# Editing a minibinder against a fungal PEBP-like protein

The starting design is a 63-residue minibinder with two helices, both lying across strands of its target, a PEBP-like protein from Coniophora puteana. On the binder's first helix, Phe7, Phe10 and Phe14 cover a largely hydrophobic surface around the target's Phe124 and Pro133. The second helix runs from the target's Thr74 loop to its Asn83, which forms a hydrogen bond with binder Gln59.

Target sequence, possibly one domain of the protein: MNFATTLFSVFFFIASVLSQGVRLSSPTDGQTVSPGQQIVVSVTRPPTLSSSEEVAVVLGLTTCSTSTGCPAPTDGLAHVLYNGPYSPAYPDPNPAHLQPHQNFTVAIPADMQQGKAVLSVSHFALLGAALIPWTQFANVTVDVQ

Starting binder: DEMLEMFKEFLAAFQVILATAQEELKDPDLSEEKRAAYQASAAQMKKNIKVLRVIIANQEANQ

All structures and binding effects here come from computation, and none has been measured. In each round, a script edits the best design so far, the incumbent, and the variant is compared with it.

Round 1. Introducing F10Y lowers the binder's predicted affinity. Phe10 nestles among the target's Val55, Phe124, Ala125, Leu126 and Pro133, whereas the tyrosine variant cannot be placed reliably. A hydroxyl is probably unwelcome in such greasy surroundings, where it would shed water with little in return. The starting design stays.

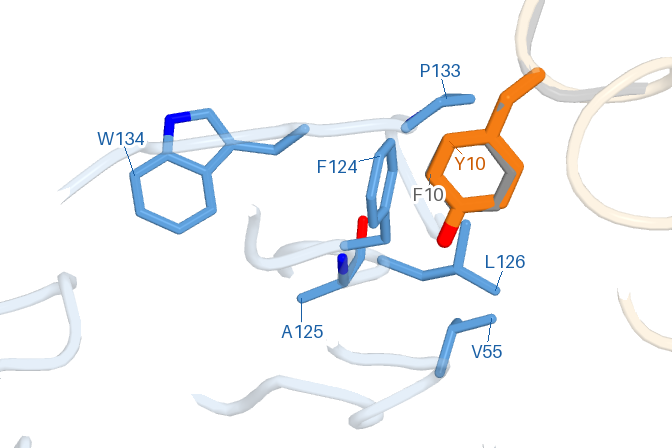
F10Y laid onto the earlier pose near target Val55, Phe124, Leu126 and Pro133, with the old side chain gray, the new one orange and target residues blue. Each close-up shows one of several predicted models, with close polar atoms joined by dashes; the text follows the consensus of the predictions, so the two can differ.

Round 2. A13R + K47I is predicted to make the binder more potent. Arg13 keeps alanine's contact with target Pro133 and reaches far enough to hydrogen-bond to the backbone of Leu131. Lys47 rested against target Thr74, while Ile47 just grazes Thr74 and Phe137, an uncharged side chain now facing an aromatic ring. Either edit could be responsible, and both carry forward.

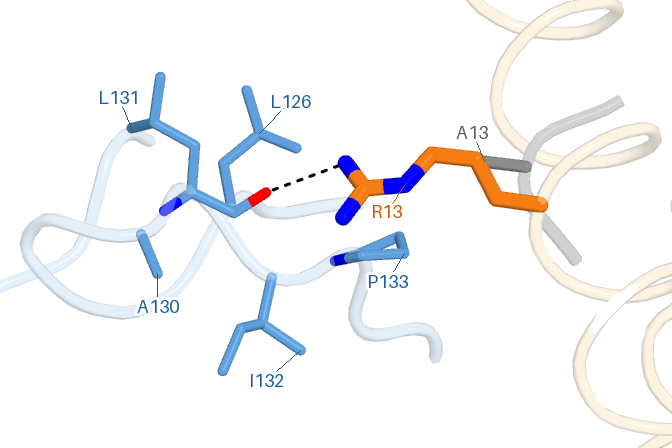
A13R beside target Leu126, Leu131 and Pro133.

Round 3. With F10Y + F14I + V54T, the binder's modelled hold loosens sharply. No dependable pose emerges to show the new contacts. The edits repeat the hydroxyl at position 10, remove the ring lying over target Pro133 and Thr135, and put a polar group where binder Val54 met target Gly76 and Leu77. Their shares of the loss cannot be separated, and the incumbent stands.

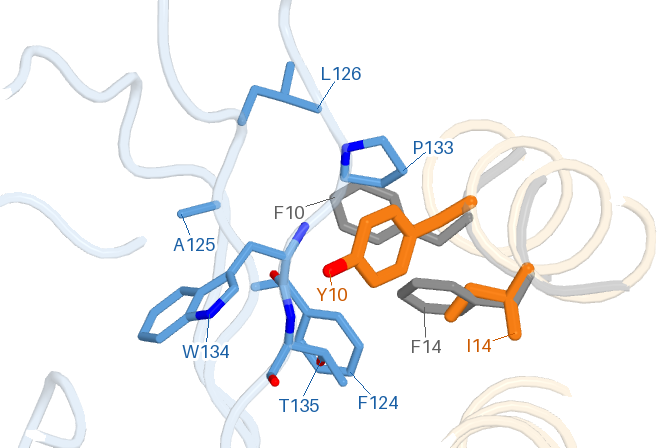
F10Y and F14I laid onto the earlier pose, near target Phe124, Pro133 and Thr135.

Round 4. Predicted binding after F14Y is far better than the incumbent's. Tyr14 keeps the ring's contacts with target Pro133 and Thr135, and adds hydrogen bonds to the backbone of Pro133, Trp134 and Thr135 and to the Thr135 side chain. This is the same chemical change as in round 1, but here the hydroxyl finds polar partners along a strand, which likely explains the gain. The edit is kept.

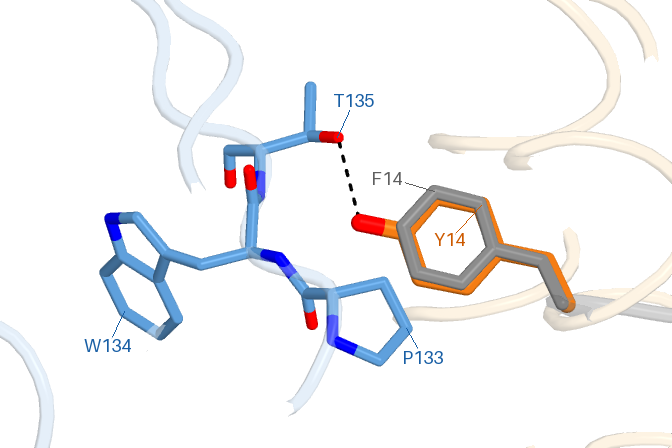
F14Y against target Pro133, Trp134 and Thr135, with the old binder laid onto the new pose.

Round 5. For I47V + N58L, computed binding is lower. Val47 touches the same target residues as isoleucine, Thr74 and Phe137. Asn58 sat against target Val80, but Leu58 only brushes Val80 and Leu77, and binder Phe7 slips away from target Val58. Looser packing may be the cause, though neither edit is tested alone. Both are dropped.

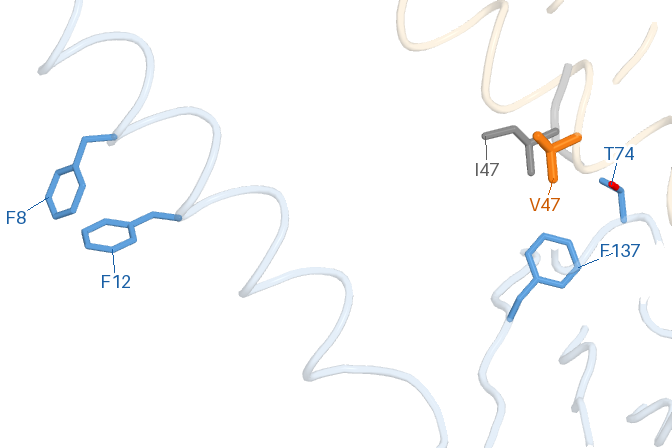
I47V near target Thr74 and Phe137.

Round 6. After M3H + E5R + V54K, predicted affinity is higher. His3 gives up methionine's contact with target Ala56, stays against Gly84 and Pro85, and hydrogen-bonds to the Val55 backbone. Lys54 trades valine's contact with target Leu77 for a salt bridge to Asp75 and a hydrogen bond to the Thr74 backbone. Position 5 has no lasting target contact before or after. The new polar links plausibly outweigh the lost packing, which includes binder Phe7 against target Val58. All three edits join the incumbent.

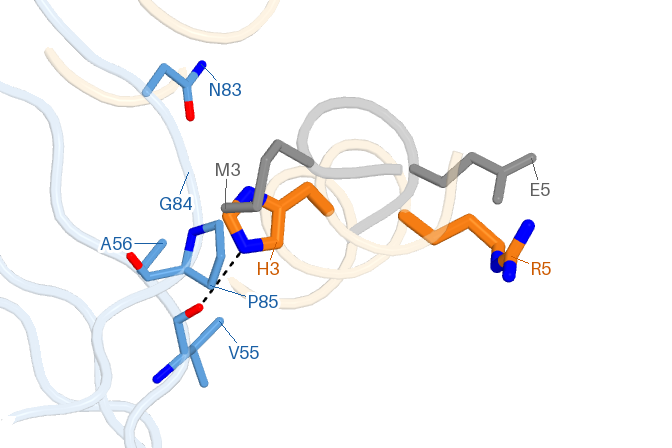
M3H and E5R, with target Val55, Gly84 and Pro85.

Round 7. Introducing Q59Y decreases the modelled affinity. The glutamine's hydrogen bond to target Asn83 gives way to a glancing touch from the ring, and binder His3 loses its bond to the target's Val55 backbone. Giving up those bonds for so little packing seems a poor trade, and Gln59 stays.

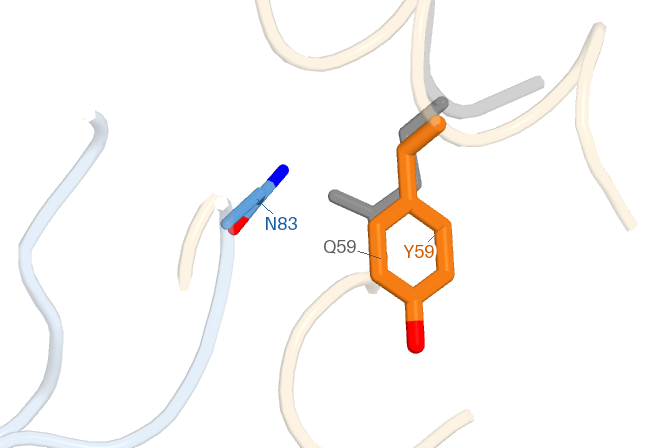
Q59Y next to target Asn83.

Round 8. R13A leaves the binder about equally potent in the prediction. Alanine cannot bond to the target's Leu131 backbone and hardly reaches Pro133, and binder Tyr14 loses its bond to the Pro133 backbone. These links appear dispensable here, hinting that K47I mattered more in round 2. The incumbent keeps Arg13.

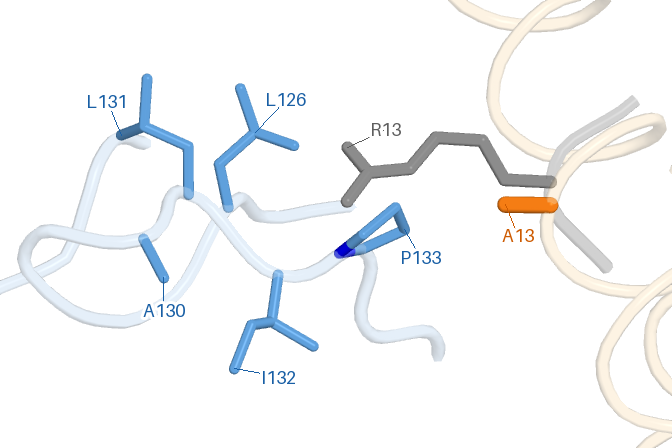
R13A beside target Leu131 and Pro133.

Round 9. With F7Y in place, the binder's hold is expected to loosen greatly. Tyr7 retains phenylalanine's contacts with target Ala56, Asn83 and Phe124, and even adds a hydrogen bond to Asn83. The contacts do not explain the loss, although the site may lack room for a longer side chain. The edit is discarded.

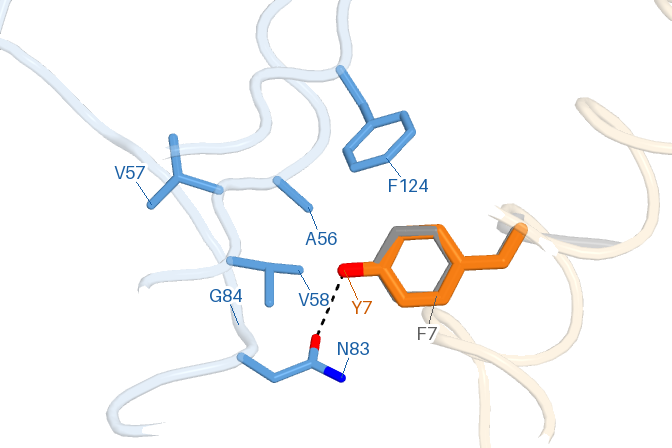
F7Y among target Ala56, Asn83 and Phe124.

Round 10. Computed binding after H3L + N48H + N58I is on par with the incumbent's. Leu3 lies against target Asn83 and Gly84, without histidine's bond to Val55 or contact with Pro85. His48 keeps asparagine's contact with target Thr135 and adds Phe137, while Ile58 meets target Val80 as Asn58 did. The changes may be individually minor or may cancel out. None is adopted.

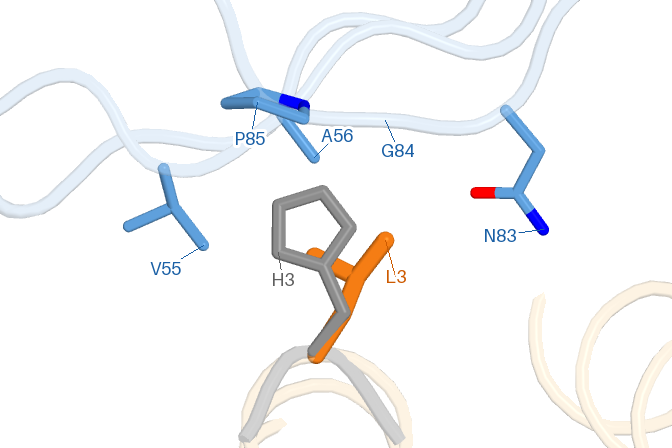
H3L near target Val55, Asn83, Gly84 and Pro85.

Round 11. For H3Q + M6V + I55Y, predicted binding is much lower, and the variant finds no trustworthy pose. In the incumbent, His3 and Met6 both engage target Val55, while Ile55 fits against target Val58, Leu77 and Phe124. A bulky tyrosine could crowd that hydrophobic spot, and a short valine might fall short of target Val55, but neither idea is tested separately. The incumbent remains.

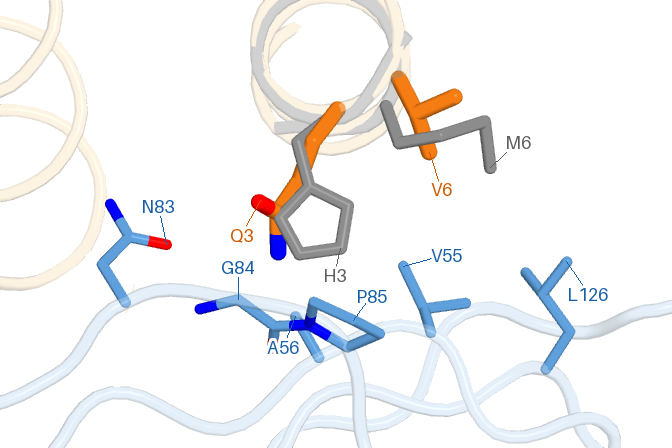
H3Q and M6V laid onto the earlier pose, near target Val55, Gly84 and Leu126.

Round 12. After F10M + E24K + K54H, modelled affinity is far lower. Met10 still meets target Val55, Phe124 and Pro133 but misses Ala125 and Leu126, which the broad ring covered. His54 abandons lysine's links to target Thr74 and Asp75, instead touching Leu77 and bonding to its backbone. Position 24 makes no stable target contact either way. Lost coverage and the lost salt bridge are both plausible causes, and the set is dropped.

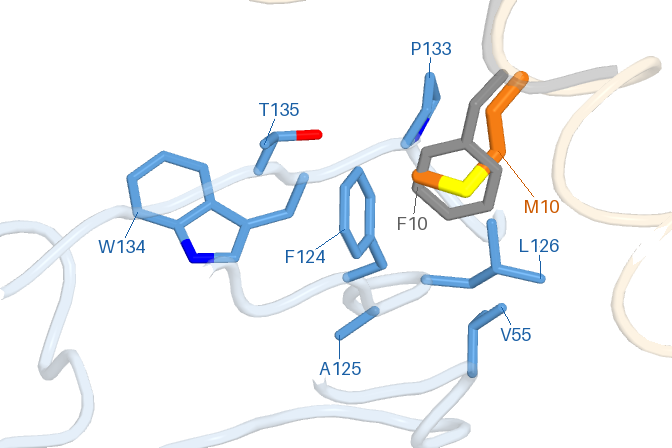
F10M among target Val55, Phe124, Ala125, Leu126 and Pro133.

Round 13. Introducing E24V reduces predicted affinity. Neither side chain stays in touch with the target, so the contacts offer no explanation. Valine is a poorer helix former than glutamate, which might unsettle the binder's first helix. Glu24 stays.

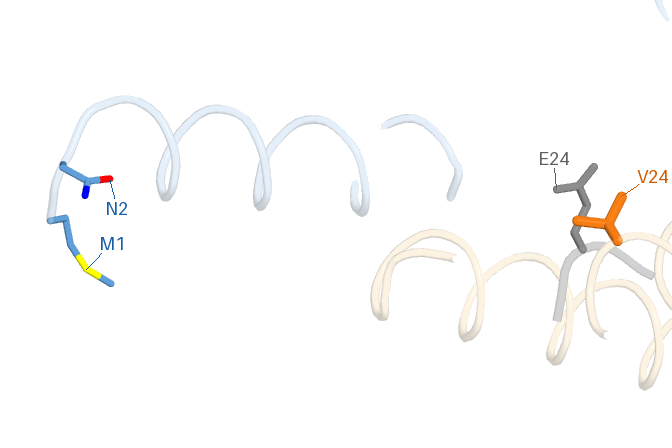
E24V with target Met1 and Asn2.

Round 14. I17Y is expected to leave the binder's potency about where it was. Ile17 has no regular partner on the target, whereas the longer tyrosine reaches target Phe11 and Pro133. This extra contact apparently adds little, and the incumbent is unchanged.

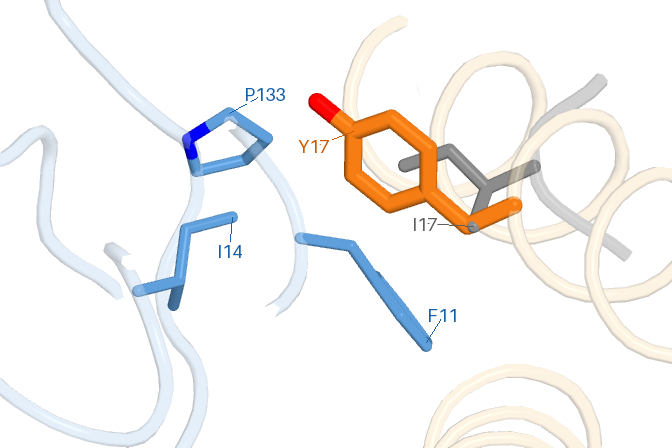
I17Y near target Phe11, Ile14 and Pro133.

Round 15. With F7L + Q39E + Q59Y, the binder's computed hold tightens. Leu7 loses the ring's contact with target Phe124 and only skims Ala56 and Asn83. Tyr59 now rests against target Asn83 in place of glutamine's hydrogen bond, and position 39 remains without a steady partner. Binder His3 leaves target Val55 and Pro85 to touch and hydrogen-bond to Asn83, which also gains a bond to the backbone of binder Ile55. Since Q59Y alone fared worse, context seems to matter: perhaps the smaller Leu7 lets its neighbors close around target Asn83. All three edits carry forward.

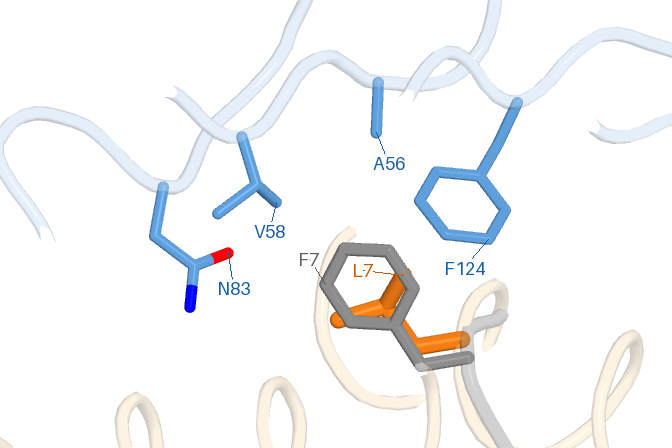
F7L among target Ala56, Val58, Asn83 and Phe124.

Round 16. Predicted binding after L52F + I55M is far worse than the incumbent's, with no convincing pose. Leu52 and Ile55 both press against target Phe124, and Ile55 also contacts target Val58 and Leu77. A larger ring beside a longer, more flexible chain may disturb this fit, though either edit could be enough. Neither is kept.

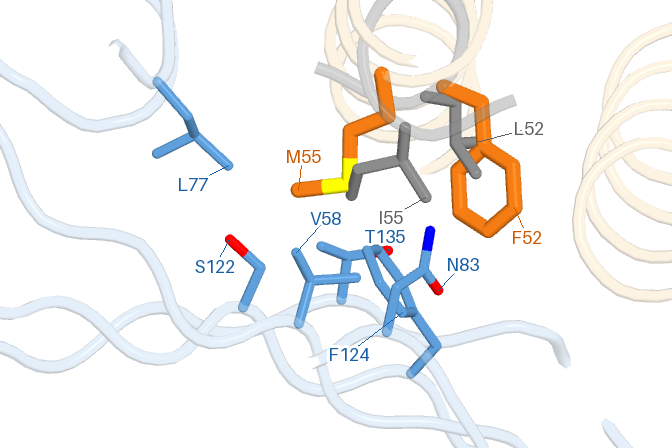
L52F and I55M laid out near target Val58, Leu77 and Phe124.

Round 17. For F10M + Y38F + I47V, modelled binding is lower. Methionine again misses target Ala125 and Leu126, Phe38 loses tyrosine's contact with target Leu7, and Val47 keeps the same partners as isoleucine. Binder His3 also shifts its packing from target Asn83 to Ala56. The result fits a preference for phenylalanine at position 10 without isolating it, and the incumbent stays.

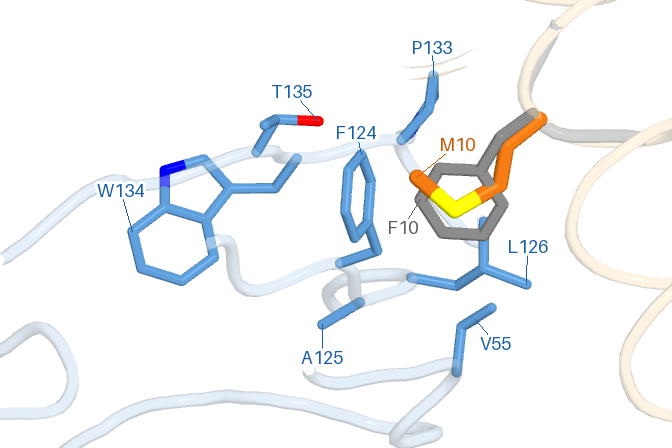
F10M near target Phe124, Ala125 and Leu126, with the old binder laid onto the new pose.

Round 18. After Y14F + K50G + I55V, predicted affinity is much lower. Phe14 still covers target Pro133 and Thr135 but cannot make tyrosine's hydrogen bonds. Gly50 loses lysine's faint contact with target Thr74 and Asp75 and may weaken the helix. Val55, shorter than isoleucine, no longer reaches target Leu77. Binder Ile47 also leaves target Phe137, while Arg13 and Ile17 pick up contacts with target Leu126 and Pro133, respectively. Round 4 makes the missing hydroxyl a likely contributor, and the edits are dropped.

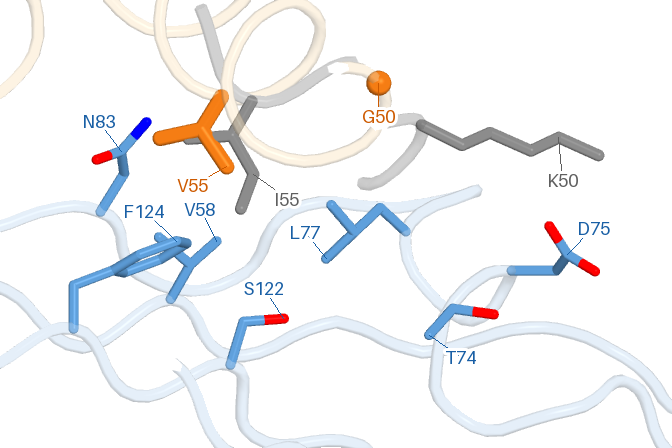
I55V and K50G near target Val58, Thr74, Asp75, Leu77 and Phe124.

The best design overall comes from round 15 and carries M3H + E5R + F7L + A13R + F14Y + Q39E + K47I + V54K + Q59Y. It has a confidently modelled interface and is predicted to bind far better than the start.

Final binder: DEHLRMLKEFLARYQVILATAQEELKDPDLSEEKRAAYEASAAQMKINIKVLRKIIANYEANQ

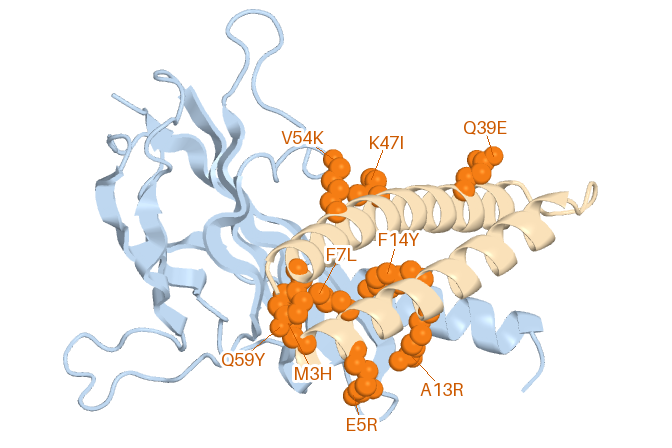
The final complex, with the target pale blue, the binder pale orange and side chains that differ from the start as orange spheres.

For this target, the predictions favor a hydrophobic center bordered by well-placed hydrogen bonds. The clearest preferences are on the binder's first helix: tyrosine at 14, bonding to the target's Trp134 and Thr135, and phenylalanine at 10, covering the patch around target Phe124. On the second helix, they favor keeping Leu52 and Ile55 against that same ring, and Ile47 by target Thr74 and Phe137, though these positions were only changed alongside others.

Around target Asn83, the favored arrangement combines binder His3, Leu7 and Tyr59, best treated as a set. Binder Lys54 belongs to an improving set too, but in the final model it lies against target Leu77 without the salt bridge. Arginine at binder position 13 and a ring at 17 appear optional.

The predictions argue against tyrosine at binder positions 7 and 10, valine at 24, and Q59Y on its own. Every variant with methionine at 10 or a replacement for Ile55 also fares worse. An added hydrogen bond is no guarantee of better predicted binding, as a hydroxyl seems to pay off only where it has both a partner and room.